Designing a nanobody against a DUF5615 domain

The surface this nanobody covers is made of a helical stretch, neighbouring strands and their loops, where greasy side chains mix with charged ones. It belongs to a DUF5615 domain-containing protein from a Chloroflexota bacterium. Nothing here was measured in a lab: structures and binding effects alike are computed predictions.

The target: MAAARLLLDAHIPKAVGEGLSRLGVAAVSVADWRGGDLRAADDATLLHAAAAEALVLVTFDLRTIPVLLKEWAETGQRHAGVVLVDDRTLRSGDVGPLVRALAGLVADVSADWTDRVVFLRKADPT

The starting nanobody: QVQLVESGGGLVQAGDSLRVSCAGSGFDFRYFLMGWFRQAPGKEREFVASIFLKALEFYADSVRGRFTISRDNAESMMYLQMNSLKPEDTAVYYCAAQRDFYRRRGFLEQADYWGQGTQVTVSS

Folding the sequences together gives this model.
């Protein structure tokens, strides 16, 4: 299986994407993706666009995105994966911790991300 | 170590209600997809219901409207309220926990942890 490619919610600092790139993880921010065209898009539009490009959406939205994911599961719509972040676990400004957690999560290149939804965990201590 | 322990099974008559419970330990209950499966003698284990977060509930068509899943993350408990029970609901009911959330086809194959099961028998 190919390694996951990440689409980072616009609220995630650009430094996170830059840190992931330095670790060899393909990531792009919604703020910059397609020249920023989707920066103000609603969550349904963002989820559709990520699915169409086989990108794993990384988001702090625990209200709207999960409701859409339930609707998609019930109607048979497919997506390329979603990582949910609870800000009680990792804050959007926690650049180093976010980079480490996301890199660790996607390191398993054998994982099938199709329709996968997961909460991001802090990286294991090293 | 992760443990899931079911309780509350028993023998009831058709039309009765019964509540089964699942106690979880050894993991952070908040971040798991929790679910109920059941297996009747001679049949494959089948999905019954699952719950993600506090209120994102999924049900098999055969139980929708009769069964209600819920969870109490503070007490690490999940519940299945079974109303209007039918003889075809007779099965061993299993609690399951999964770190990832997948589309409902194949949830059984994706569960990370399983309980031992509790028998529910519905007589006519």
């Amino acid at each position: 299986m190919a390694a996951a490619r990440l689409l980072l919610d616009a609220h995630i600092p650009k430094a996170v994407g830059e840190g992931l790139s330095r670790l060899g993880v393909a990531a792009v921010s919604v703020a910059d993706w397609r020249g920023g065209d989707l920066r103000a898009a609603d969550d349904a539009t963002l989820l559709h666009a990520a699915a169409a490009e086989a990108l794993v959406l990384v988001t702090f939205d625990l209200r709207t995105i999960p409701v859409l994911l339930k609707e998609w599961a019930e109607t048979g719509q497919r997506h390329a994966g979603v990582v949910l972040v609870d800000d009680r676990t990792l804050r959007s400004g926690d650049v180093g911790p976010l980079v480490r957690a996301l890199a660790g999560l996607v390191a398993d290149v054998s994982a099938d991300w199709t329709d996968r939804v997961v909460f991001l965990r802090k990286a294991d201590p090293t | 170590q992760v443990q899931l322990v079911e309780s509350g099974g028993g023998l009831v008559q058709a039309g009765d209600s019964l509540r089964v419970s699942c106690a979880g330990s050894g993991f952070d209950f908040r971040y798991f997809l929790m679910g109920w499966f059941r297996q009747a003698p001679g049949k494959e284990r089948e999905f019954v219901a699952s719950i993600f977060l506090k209120a994102l509930e999924f049900y098999a068509d055969s139980v929708r409207g009769r069964f209600t899943i819920s969870r109490d993350n503070a007490e690490s408990m999940m519940y299945l309220q079974m109303n209007s029970l039918k003889p075809e609901d007779t099965a061993v009911y299993y609690c399951a926990a999964q770190r990832d959330f997948y589309r409902r086809r194949g949830f059984l194959e994706q569960a990370d942890y399983w309980g031992q099961g509790t028998q529910v028998t519905v007589s006519s």

Numbering runs sequentially along each chain, with no antibody scheme. Substitutions are always in the binder, and each design is built on and compared with the running best.

The first design makes Y31H in CDR1 and D100E in CDR3. Tyr31 hydrogen-bonds to the target's Asp86 and Thr89 and touches its Phe119, while Asp100 pairs with its Arg116. Predicted binding rises, making this the running best. His31 keeps Asp86 and Phe119, and the longer Glu100 lies against Arg116 as well as pairing with it, which may explain the gain.

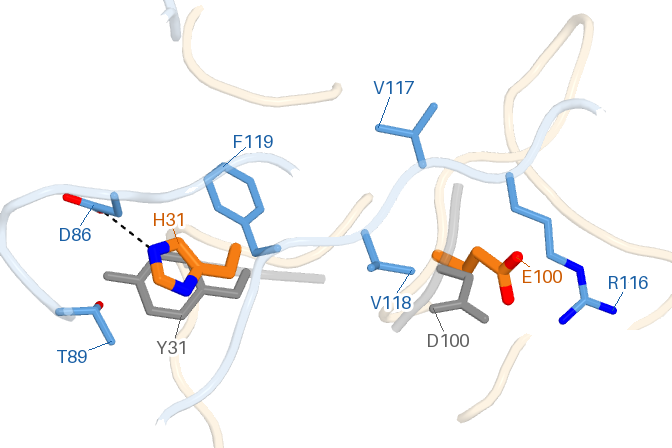
Y31H and D100E near the target's Asp86, Arg116 and Phe119, with old side chains gray, new ones orange and target residues blue. Here and below, any dashes link polar atoms that lie close in one sampled model; only those that persist from model to model count as bonds in the text.

Next come L56I in CDR2 and R103K in CDR3. Leu56 rests on the target's Pro66 and Lys70, and Arg103 touches its Asp115, near Arg78. The pair is expected to weaken binding. Ile56 adds Val67 and Lys103 keeps Asp115, so the contacts don't explain the loss.

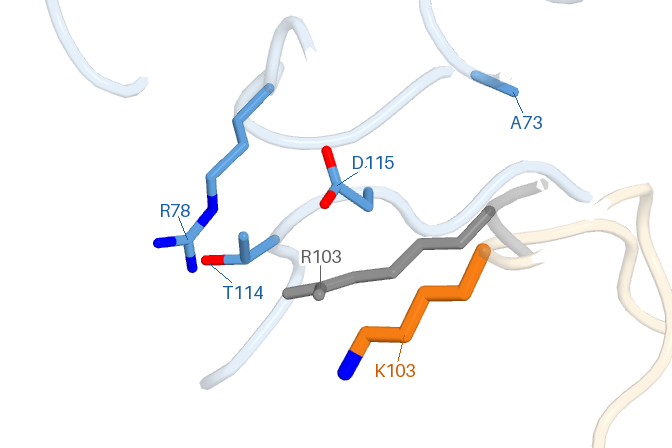
R103K near the target's Arg78 and Asp115.

F101L and R104D both alter CDR3. Phe101 lies on the target's Val117 and hydrogen-bonds to it backbone to backbone, while Arg104 grazes its Ala73. My guess from the modelling is that binding weakens greatly. The nanobody cannot be placed reliably, leaving either substitution a possible cause.

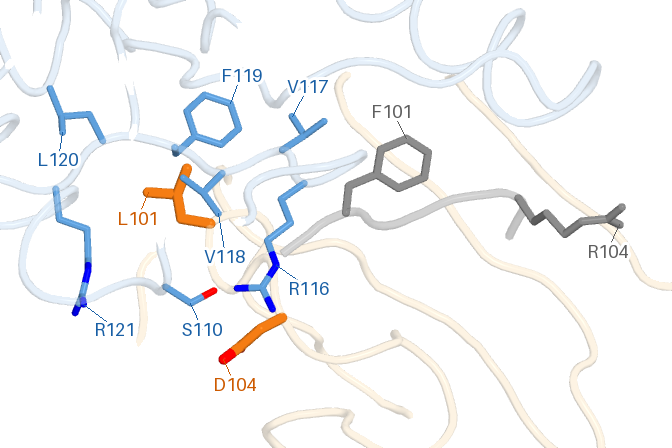
F101L and R104D laid onto the earlier design's pose, near the target's Arg116, Val117 and Phe119.

Another design pairs E57D in CDR2 with F101M. Glu57 has a backbone hydrogen bond with the target's Lys70, and Phe101 holds the target's Val117. Computed binding rises, and both substitutions carry forward. Asp57 adds a salt bridge to Lys70, a plausible source of the gain. Met101 preserves both Val117 contacts without a ring, and the binder's Leu56 now reaches the target's Leu69.

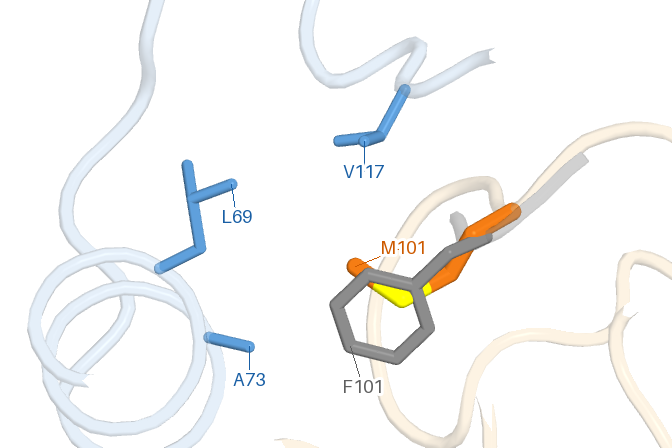
F101M beside the target's Leu69, Ala73 and Val117.

F52D and Y102P replace two aromatics. Phe52, in CDR2, covers the target's Leu84, Val117 and Phe119, and Tyr102 leans on its Arg116. These changes are expected to weaken binding severely. No dependable complex emerges. Burying a charge on a greasy patch is probably costly, and proline may distort CDR3.

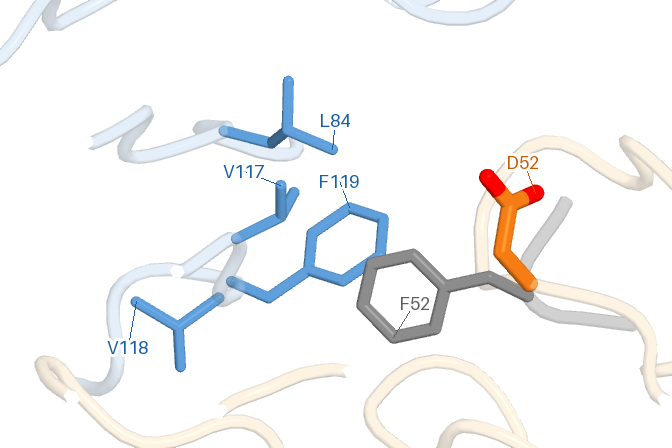
F52D laid onto the earlier design's pose, by the target's Leu84, Val117 and Phe119.

Then come L56Y and, in CDR3, R99D. Leu56 sits against the target's Pro66, Leu69 and Lys70, and Arg99 touches its like-charged Arg121. The prediction is far weaker binding. Yet Asp99 forms a salt bridge with Arg121, and Tyr56 hydrogen-bonds to the Leu69 backbone. Tyr56 loses Pro66, so perhaps nonpolar fit matters more than these polar gains.

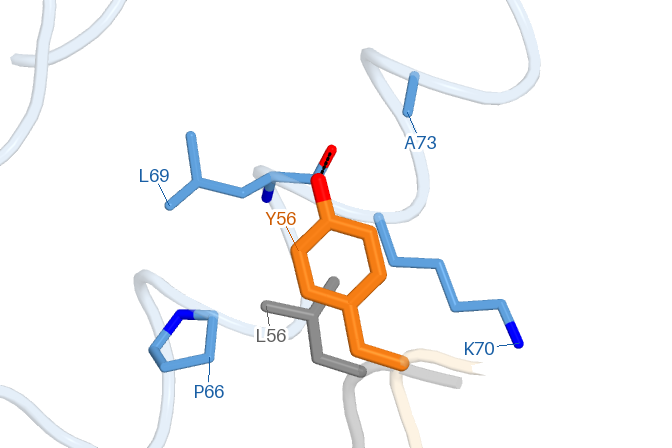
L56Y among the target's Pro66, Leu69 and Lys70.

L56H and F58Y change two CDR2 residues facing the target's helix, where Leu56 meets Pro66, Leu69 and Lys70, and Phe58 meets Lys70, Ala73 and Glu74. Modelled binding drops steeply. His56 keeps its neighbours and hydrogen-bonds to the Pro66 backbone, but Tyr58 only brushes Lys70 and Ala73. Its hydroxyl may prevent the ring from settling.

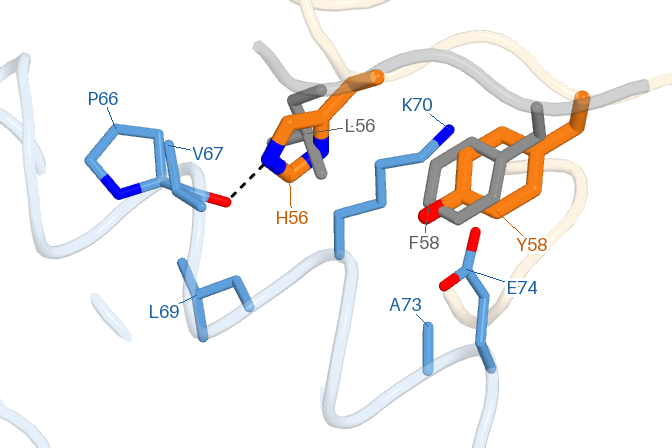
L56H and F58Y along the target's Pro66, Leu69, Lys70, Ala73 and Glu74.

L56T with F58Y replaces the same leucine and phenylalanine on that helix. This is expected to weaken binding greatly. The smaller Thr56 loses the target's Leu69, and Tyr58 retains only its Lys70. Thinner coverage of the helix is the likely reason.

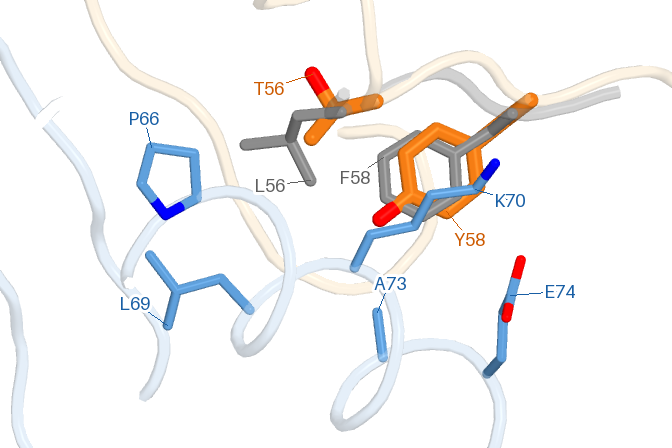
L56T and F58Y near the target's Leu69, Lys70 and Ala73.

R30E and H31E put two acids into CDR1. In the running best, Arg30 makes a salt bridge to the target's Asp86, and His31 hydrogen-bonds to the same residue. My reading of the prediction is that binding weakens drastically. The model finds no convincing placement, possibly because Asp86 now faces two negative charges and has lost both partners.

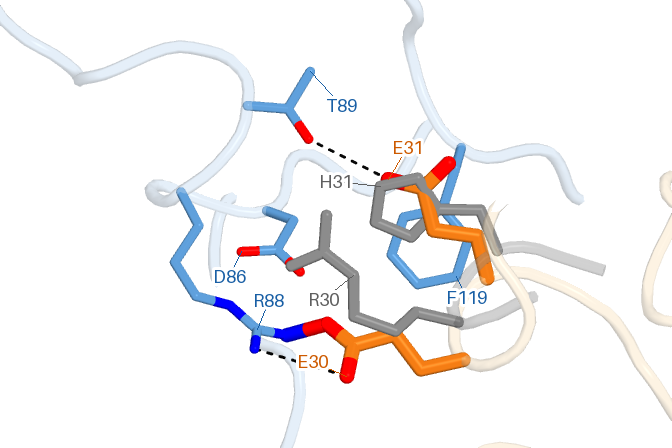
R30E and H31E near the target's Asp86, Arg88 and Phe119.

R30L and Y102H replace the binder's arginine paired with the target's Asp86 and its tyrosine resting on Arg116. Predicted binding falls a long way. Leu30 cannot pair with any charge and only skims Asp86, Arg88 and Phe119, while His102 hardly reaches Asp115 and Arg116. Either loosened contact could be responsible.

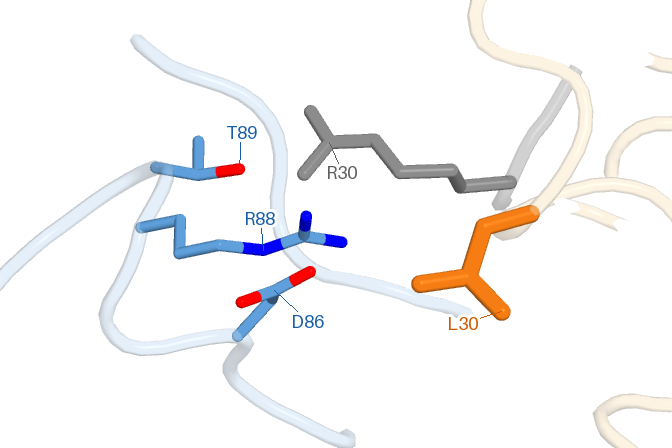
R30L beside the target's Asp86, Arg88 and Thr89.

D57K and F58Y return to CDR2, where Asp57 pairs with the target's Lys70 and Phe58 spans its Lys70, Ala73 and Glu74. Binding is expected to be much weaker. Lys57 loses both the salt bridge and the hydrogen bond, plausibly through repulsion, and Tyr58 again holds only Lys70. F58Y recurs in these losses, though never alone.

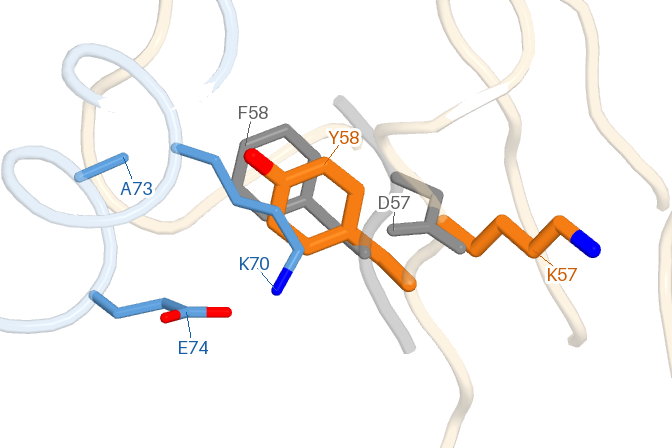
D57K and F58Y by the target's Lys70, Ala73 and Glu74.

H31N comes with R99K. His31 engages the target's Asp86 and Phe119, and Arg99 lies against its Arg121. My guess from the computation is that binding weakens sharply. Lys99 makes the same contacts as arginine, but Asn31 keeps only Phe119, which suggests that losing Asp86 matters.

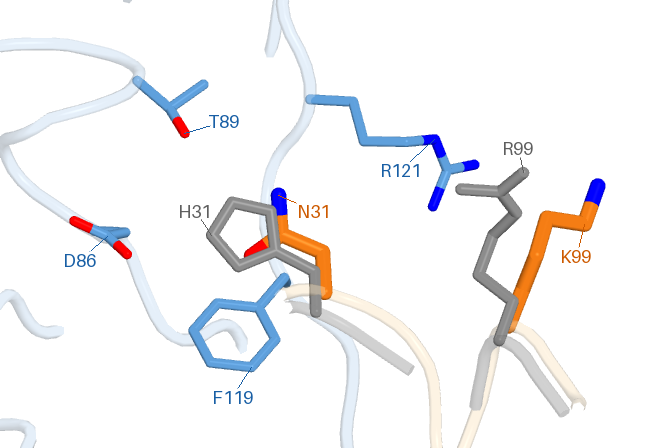
H31N and R99K near the target's Asp86, Phe119 and Arg121.

R30E appears again, with L53I in CDR2. Arg30 pairs with the target's Asp86, and Leu53 touches its Pro66 and Phe119. Predicted binding rises, and this becomes the running best. Glu30 bridges to the target's Arg88, despite having Asp86 nearby, and Ile53 trades Phe119 for Leu62. The binder's Arg103 also gains a backbone hydrogen bond with the target's Asp115. Any of these could help, and the result points to H31E, alone or beside Glu30, in the earlier double-acid loss.

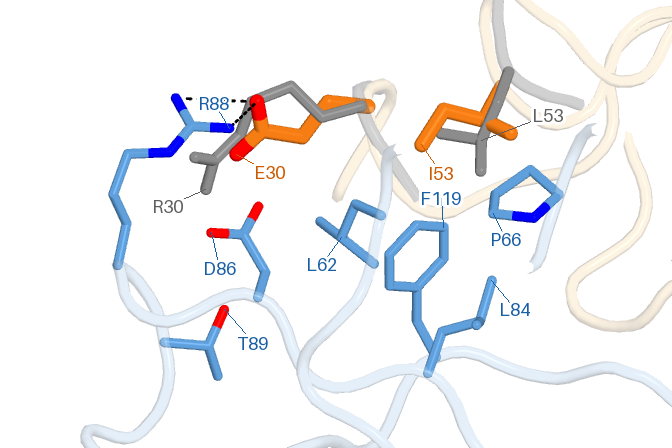
R30E and L53I near the target's Leu62, Pro66, Asp86 and Arg88.

H31W and R99T revisit the histidine on the target's Asp86 and Phe119 and the arginine on its Arg121. The pair is expected to weaken binding heavily. Trp31 touches Thr89, Phe119 and Arg121 but leaves Asp86, Thr99 scarcely reaches Arg121, and the binder's Glu30 loses its bridge to Arg88. The bulky ring may be displacing CDR1.

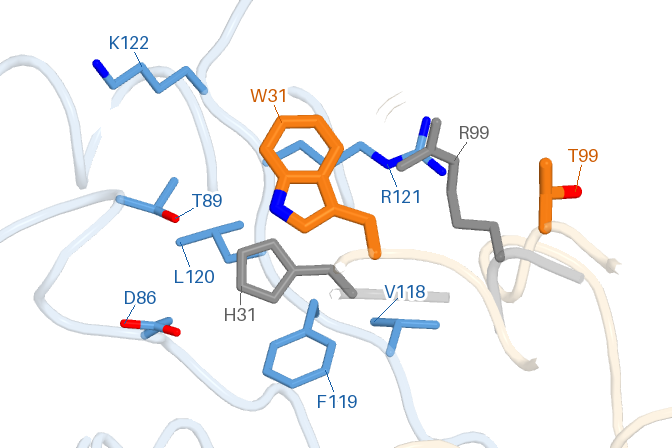
H31W and R99T among the target's Asp86, Thr89, Phe119 and Arg121.

K54E and A55F sit in CDR2. Lys54 has no consistent partner, and Ala55 touches the target's Val67. The prediction leaves binding about unchanged, so the running best stays. Glu54 only grazes the target's Arg63, and Phe55 still meets just Val67, suggesting that both lie at the interface's rim.

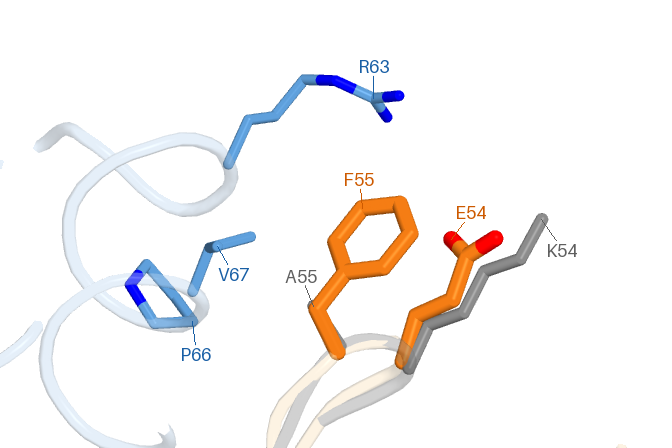
K54E and A55F near the target's Arg63, Pro66 and Val67.

F52M accompanies A55F. Phe52 now covers the target's Val117, Val118 and Phe119, and Ala55 touches its Val67. Modelled binding stays about level, and neither substitution is kept. Met52 holds Val118 and Phe119, and Phe55 holds Val67. A flexible nonpolar chain can apparently stand in for the ring at 52.

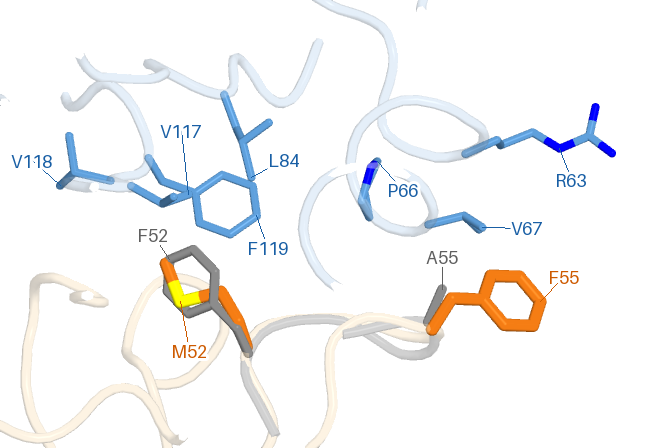
F52M and A55F near the target's Val67, Val118 and Phe119.

The best design overall carries R30E, Y31H, L53I, E57D, D100E and F101M. It is predicted to bind far better than the start, with a confidently modelled interface.

Its sequence: QVQLVESGGGLVQAGDSLRVSCAGSGFDFEHFLMGWFRQAPGKEREFVASIFIKALDFYADSVRGRFTISRDNAESMMYLQMNSLKPEDTAVYYCAAQREMYRRRGFLEQADYWGQGTQVTVSS

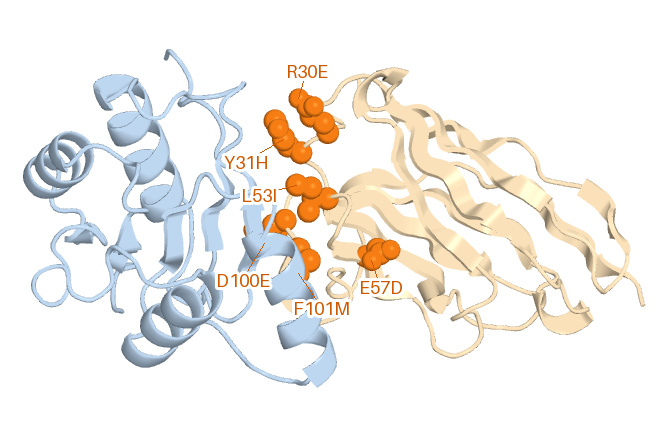
The final complex, with the target pale blue, the binder pale orange and side chains that differ from the start as orange spheres.

On the target's strand from Val117 to Phe119, the predictions favor sizeable nonpolar side chains: phenylalanine or methionine at binder positions 52 and 101, with the backbone of 101 bonded to Val117. Around the target's helix, they favor Ile53, Leu56 and Phe58. Every design that replaced Leu56 or Phe58 fared worse, although always with a second substitution.

Around these nonpolar contacts, the predictions favor binder acids facing the target's positive charges: Glu30 at Arg88, Asp57 at Lys70 and Glu100 at Arg116. They also favor His31 hydrogen-bonded to the target's Asp86, and keeping the binder's Arg99 and Tyr102, while positions 54 and 55 look tolerant. Changes to avoid, judging from paired substitutions, include a charge at 52, lysine at 57, proline at 102 and anything at 31 that lets go of Asp86. A new salt bridge or hydrogen bond is not enough by itself to improve predicted binding.